# Nanobody replacements against an FeS cluster biogenesis domain-containing protein

The target is an FeS cluster biogenesis domain-containing protein from Eubacteriales: MRFEITHEAEQYIKNNGNSAMVLLGNITGCCGGGGGMVIPEIDLRTSKDLSGYDQIIIGDINIFVDKRIDSKKKIEISLGKFLWIKSLSVELV

The starting nanobody, numbered sequentially along its chain: QVQLQESGGGLVQAGGSLRLSCAASGSISSNLIMGWYRQAPGKQREFVAISGINVADPAGSVKGRFTISRDNAKNTVYLQMNSLEPEDTAVYYCNVYRNNREYWGQGTQVTVSA

The predicted pose of the binder on its target:
Amino acid sequence: MRFEITHEAEQYIKNNGNSAMVLLGNITGCCGGGGGMVIPEIDLRTSKDLSGYDQIIIGDINIFVDKRIDSKKKIEISLGKFLWIKSLSVELV
Amino acid sequence: QVQLQESGGGLVQAGGSLRLSCAASGSISSNLIMGWYRQAPGKQREFVAISGINVADPAGSVKGRFTISRDNAKNTVYLQMNSLEPEDTAVYYCNVYRNNREYWGQGTQVTVSA
């Protein structure tokens, strides 16, 4: 599993418990054809049940990745901003 | 997709209180930014309050009267509106921002009579 994580995102995770989960959101088809896309989500809370997740250690942080995510994809994690509020963003590439 | 359903609007006399709720459906993480906006007739849509992880910020014009709170387990945001004034009359919209996309509810009418 390949990762790209920005320094800002790494620091944000470190400041918020050193762990993040990458999970699959609901698939939605949108306008313009093609089937629905798998929409990844990222969460700073960790589940009590991690049996469906692979743990990956990057520096001082833990990334728990849903086993259903295609291991040939790259996971890109960055820190987004809306107004003055920061929030993690994730993409599968 | 995220579906947003606002509730709790209605008619109230000045000085009264209302509590709005907005529930986001689907597989929604605690990493959401959720907020409230309002639009009075003939005016531009106005920011009311926003909540992110470890953040709850009301707009200055409603600070002290409105409180935003959040139930992360239910992906639900609440707007407690106290000391309502006729100027608060508007359609109130829930907003969610996730992975560089914005989602809006259909709105709930709040009417404050003198």

Every structure and binding effect here is a computed prediction, with nothing measured.

## Round 1: I50->F + G52->A

What happens when two CDR2 side chains grow?

The variant ranks worse and has no reliable pose. Binder I50 originally rests against target F82, L83, W84 and I85, while G52 grazes I85. Added bulk may crowd this hydrophobic patch.

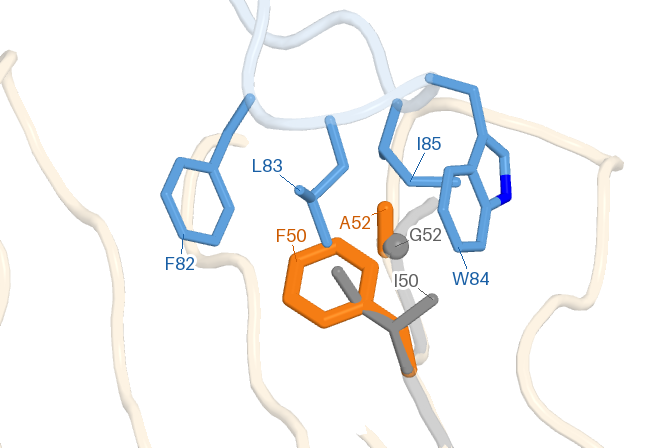
I50->F + G52->A overlaid on the earlier pose near target F82 to I85, with old side chains gray, new ones orange and target residues blue. Each close-up shows one of several predicted models, with close polar atoms joined by dashes; the discussion ignores those that don't recur across predictions.

## Round 2: S30->G + D57->S

How do smaller residues in CDR1 and CDR2 fare?

Predicted binding hardly changes, so the starting design stays. Binder G30 gives up serine's hydrogen bonds to target D43 and R45. S57 still touches target W84, but without aspartate's hydrogen bond. These bonds appear dispensable.

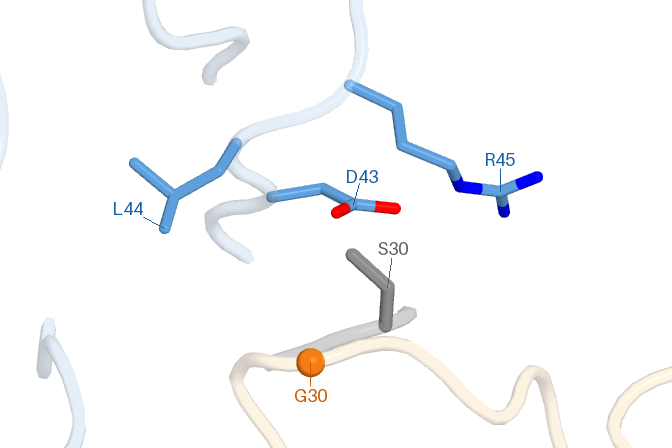
S30->G beside target D43, L44 and R45.

## Round 3: G52->Y + N99->Y

What do tyrosines in CDR2 and CDR3 do?

They are expected to hurt, and the placement becomes uncertain. Binder N99 normally hydrogen-bonds to the backbone of target P40 and V90, which a large ring may not mimic. Tyrosine at 52 could also crowd target I85.

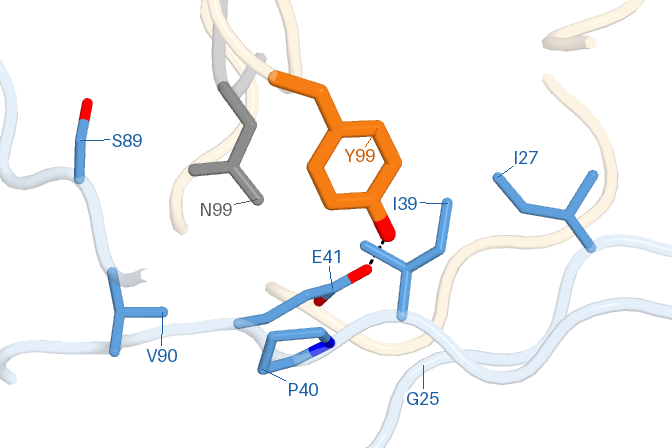
N99->Y near target P40, E41 and V90.

## Round 4: N54->E + Y97->T

How does an acid in CDR2 combine with a smaller CDR3 residue?

This is a poorer predicted binder, with no dependable pose. Threonine cannot supply the ring that binder Y97 sets against target F82. N54 only brushes target N16, so its part is harder to judge.

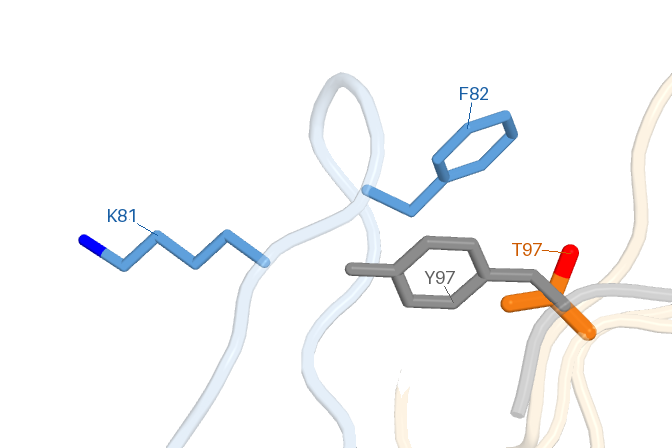
Y97->T beside target K81 and F82.

## Round 5: S30->L + A56->R

What follows from longer side chains in CDR1 and CDR2?

The ranking is about level, and neither replacement is kept. Binder L30 retains the backbone hydrogen bond to target D43 and lies against L44 and R45. R56 reaches target I85, and S29 and N31 gain bonds to D43. However, binder V55 and D57 lose target I85 and W84, perhaps cancelling the gains.

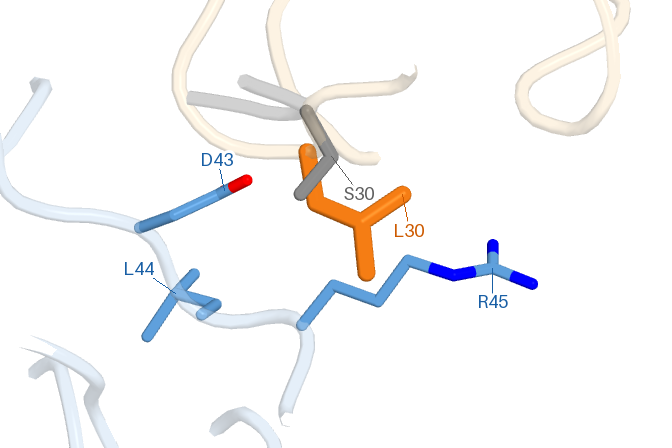
S30->L beside target D43, L44 and R45.

## Round 6: G52->E + V55->I + N99->L

What comes of two CDR2 replacements and a CDR3 leucine?

The trio is predicted to diminish binding and gives no trustworthy pose. Leucine lacks the amide with which binder N99 can bond to the target backbone, and positions 52 and 55 both grow beside target I85. Every replacement of G52 so far accompanies a decline, though none comes alone.

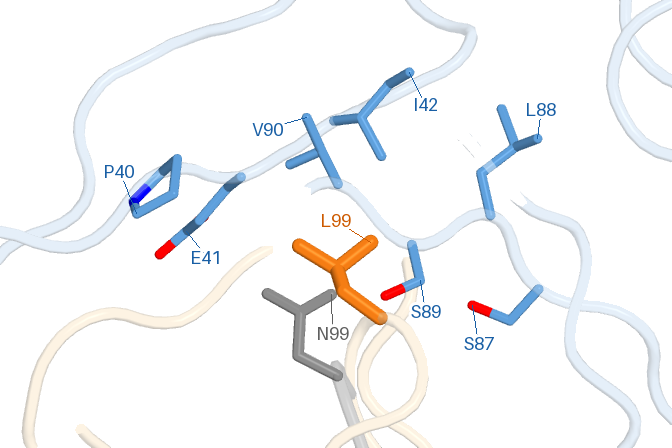
N99->L near target P40, E41 and V90.

## Round 7: S29->R + I53->L + V55->T

How does a CDR1 arginine fare with two modest CDR2 changes?

The variant ranks better and becomes the best design so far. Binder 29 trades a hydrogen bond to the backbone of target I42 for one from its own backbone to D43, and N31 gains a similar bond. L53 settles against target N16, while T55 loosens from I85. Positive charge may suit the acidic E41 and D43, but the credit cannot be divided.

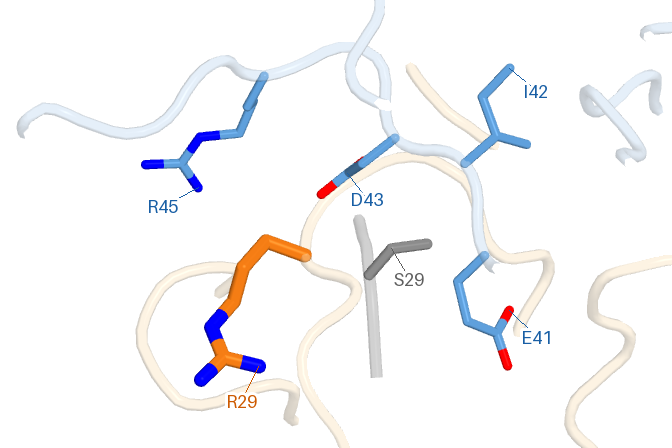
S29->R near target E41, I42 and D43.

## Round 8: I28->Y + T55->I + N100->H

What does one replacement in each CDR do?

The result is a far poorer predicted binder that cannot be placed reliably. Binder I28 lies against target L23, E41 and D43, where tyrosine may be too large. Histidine may disrupt the hydrogen bond from binder N100 to target S89, and isoleucine enlarges position 55 beside target I85.

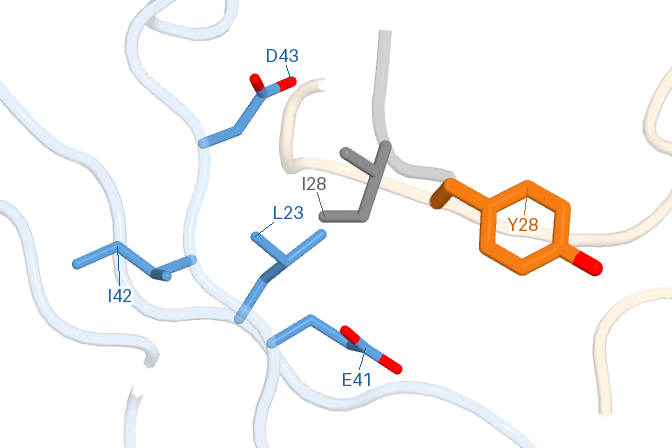
I28->Y overlaid on the earlier pose near target L23, E41 and D43.

## Round 9: N31->V + E102->D

How do a CDR1 valine and a shorter CDR3 acid perform?

They are expected to hurt greatly, leaving no convincing pose. Binder N31 hydrogen-bonds to the backbone of target I42 and L88, a bridge that valine's hydrocarbon side chain cannot make. Aspartate may also fall short of target F82, which E102 touches.

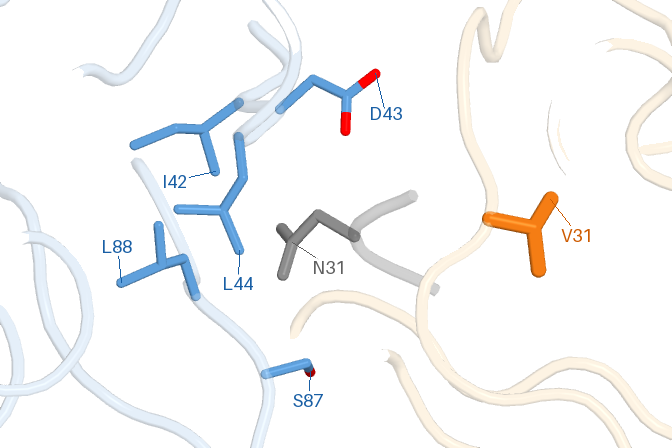
N31->V overlaid on the earlier pose near target I42, D43 and L88.

## Round 10: R29->K + L53->I

What happens with close chemical relatives in CDR1 and CDR2?

Predicted binding holds steady, and the round 7 design stays. Binder K29 preserves both the positive charge and the backbone bond to target D43. I53 contacts target L44 instead of N16, apparently an even trade.

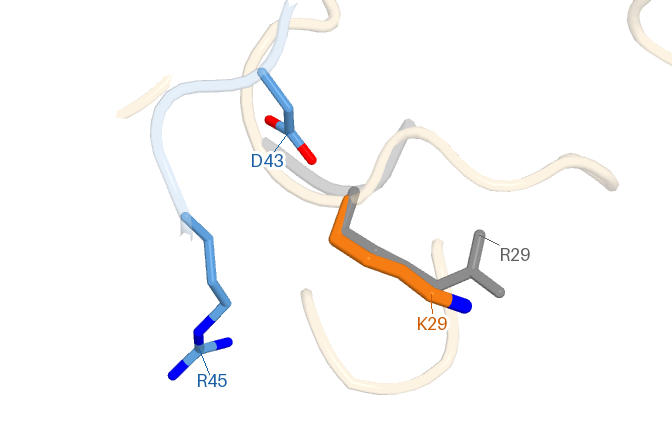
R29->K beside target D43 and R45.

## Round 11: R29->L + D57->G

What is the effect of removing a charge from both CDR1 and CDR2?

The design ranks worse. Binder L29 lies against target E41 and D43 but lacks arginine's charge and its backbone bond to D43. G57 scarcely reaches target W84. Since serine at 57 is tolerated in round 2, lost packing there seems a likelier cost than the lost hydrogen bond.

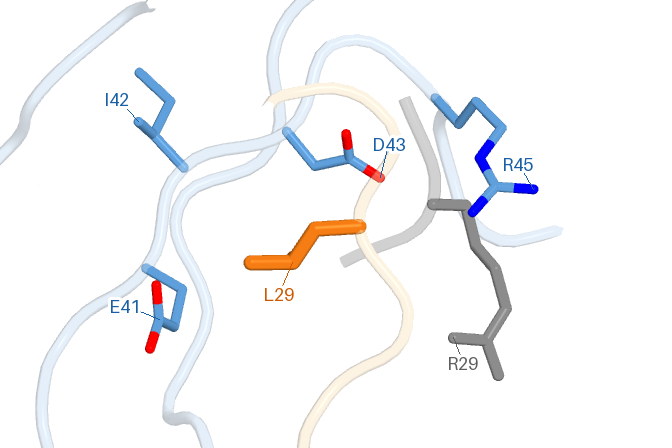
R29->L near target E41 and D43.

## Round 12: N31->K + I33->Y + I50->L

How do two larger CDR1 residues combine with a CDR2 leucine?

They are predicted to diminish binding sharply, with no settled pose. Lysine is probably too long to reproduce binder N31's bridge. Binder I33 and I50 both contact target F82 and I85, so reshaping them may also spoil the hydrophobic fit.

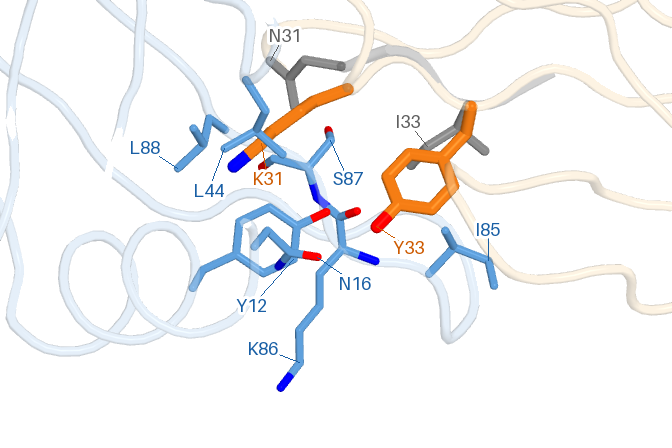
N31->K + I33->Y overlaid on the earlier pose near target I85, S87 and L88.

## Round 13: I28->L + N95->L

What do leucines in CDR1 and CDR3 bring?

The variant ranks about the same and is not kept. Binder L28 loses isoleucine's contacts with target L23, E41 and D43, while L95 meets target F82 more fully than asparagine does. The changes may offset each other, or both may matter little.

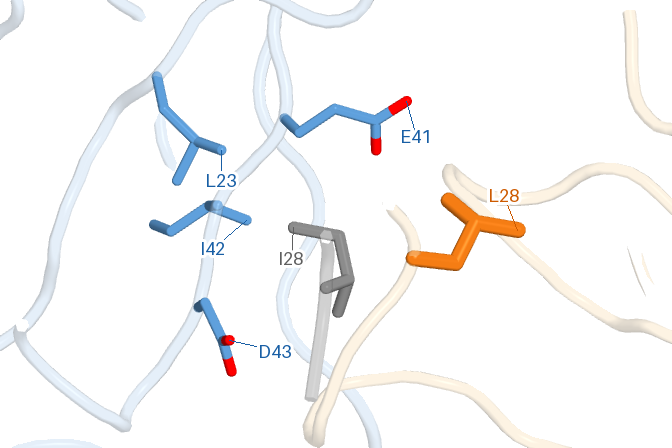
I28->L near target L23, E41 and D43.

## Round 14: N31->V + N99->R

What happens when asparagines in CDR1 and CDR3 change together?

The design ranks far worse, and its placement is doubtful. Both binder amides that bond to the target backbone are gone, N31's at I42 and L88 and N99's at P40 and V90. The valine shared with round 9 strengthens the suspicion that N31 matters.

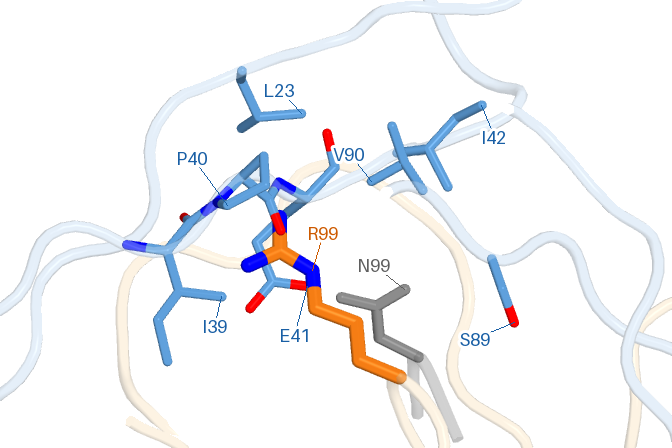
N99->R overlaid on the earlier pose near target P40, E41 and V90.

## Round 15: S27->Y + N54->K + N95->W

How does added bulk in all three CDRs play out?

It is expected to hurt badly, and no credible pose emerges. Binder S27 only skims target L23 and D43, as N54 does N16 and N95 does F82. Such light contacts do not explain the drop, though crowding is possible.

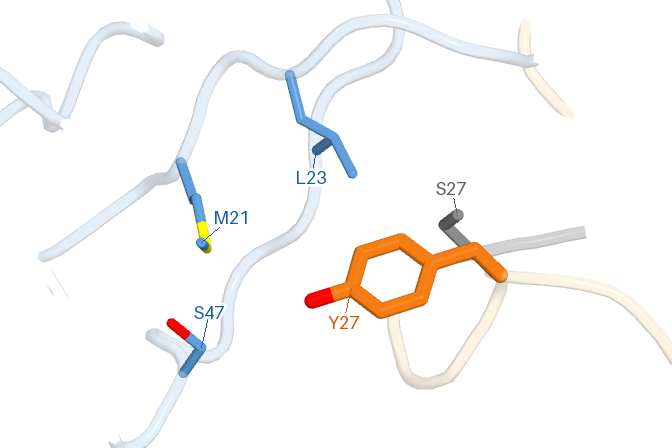
S27->Y near target M21, L23 and S47.

## Round 16: N31->S + N100->D

What follows when serine and aspartate replace asparagines in CDR1 and CDR3?

This makes a much poorer predicted binder, without a firm pose. Serine at binder 31 is polar but probably too short to span target I42 and L88. D100 puts a negative charge where asparagine bonds to target S89, which may add to the loss.

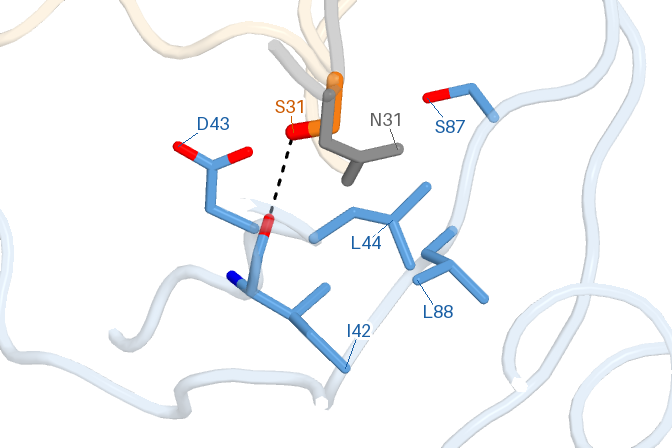
N31->S near target I42, D43 and L88.

## Round 17: S30->V + L32->I

What do two branched hydrophobic residues do in CDR1?

They are predicted to boost binding, and both are carried forward. Binder V30 keeps the backbone bond to target D43 and exchanges serine's other bonds for packing against L44 and T46. Position 32 has no consistent target contact before or after, but could shape the loop. Binder N99 shifts onto target E41 and loses its backbone bonds, so these seem less essential than they looked.

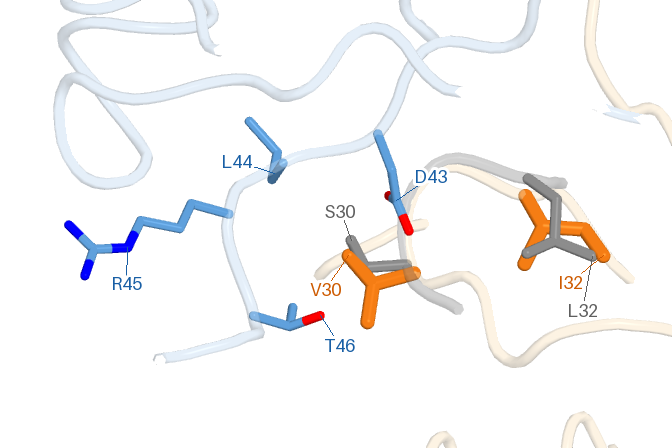
S30->V + L32->I near target D43, L44 and T46.

## Round 18: S51->R + D57->L

How do arginine and leucine fare in CDR2?

The pair gives a better predicted binder, now the best design so far. Binder L57 lies against target W84 without aspartate's hydrogen bond, plausibly suiting the greasy indole ring, while R51 just reaches I85. Binder R29, T55 and N99 gain contacts with target E41, I85 and P40 respectively, though binder F47 and I50 leave W84. Neither replacement is tested alone.

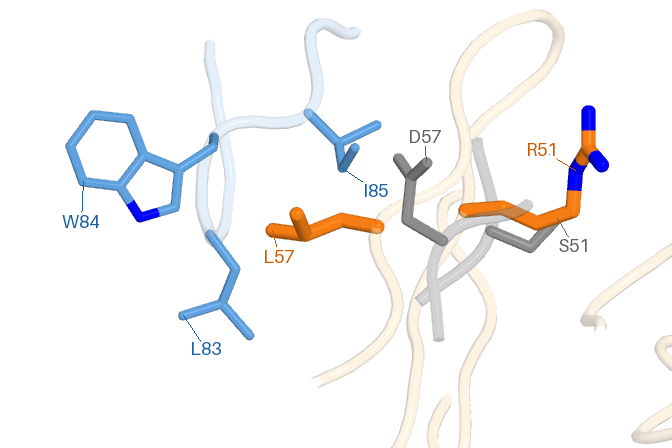
D57->L + S51->R near target L83, W84 and I85.

## Round 19: N95->A + Y97->F

What does trimming two polar groups from CDR3 do?

The variant ranks far worse and is dropped. Neither binder A95 nor F97 holds contact with target F82, even though phenylalanine keeps the ring. Binder R29 also loses its packing on target E41, and N99 its bond to P40, suggesting a wider shift.

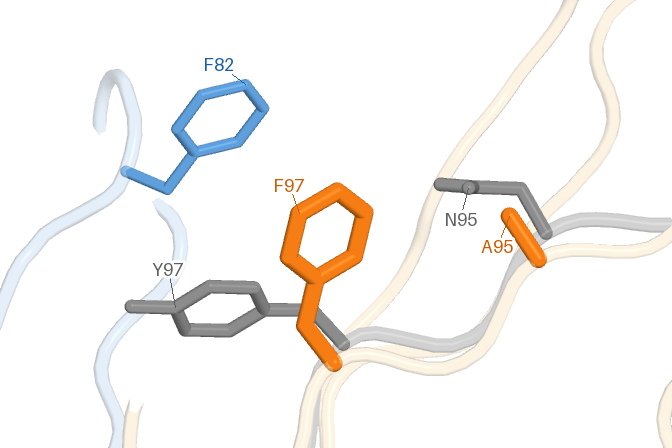
Y97->F + N95->A near target F82.

## The resulting design

The overall best comes from round 18 and carries S29->R + S30->V + L32->I + S51->R + I53->L + V55->T + D57->L. It ranks far better than the start and has a confidently predicted interface.

Its sequence is: QVQLQESGGGLVQAGGSLRLSCAASGSIRVNIIMGWYRQAPGKQREFVAIRGLNTALPAGSVKGRFTISRDNAKNTVYLQMNSLEPEDTAVYYCNVYRNNREYWGQGTQVTVSA

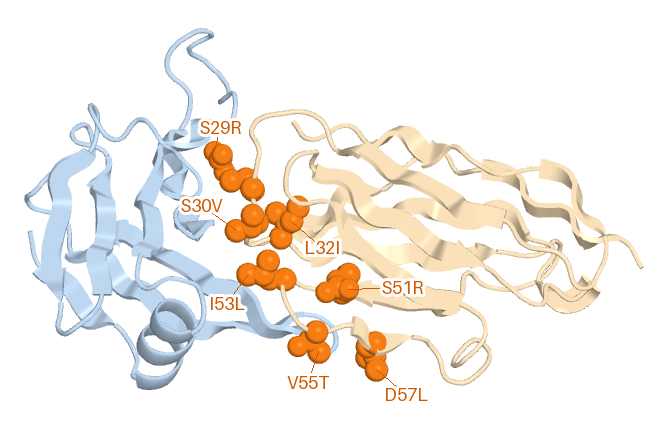
The final complex, with the target pale blue, the binder pale orange and side chains that differ from the start as orange spheres.

## What this target wants from a binder

The predictions favor hydrophobic cover for target F82 to I85: isoleucine at binder 33 and 50, tyrosine at 97 against F82, and leucine at 57 against W84.

Along target E41 to T46, they favor positive charge, with binder R29 and R98 forming salt bridges to E41, and a compact valine at 30 whose backbone bonds to D43. Asparagine at 31 appears central, bridging the backbone of target I42 and L88. Every variant replacing it ranks far worse.

The predictions also favor keeping binder G52, N54, N99 and N100, and avoiding large aromatic replacements or trimming N95 and Y97 together. Because replacements always come in groups, each of these preferences is an inference.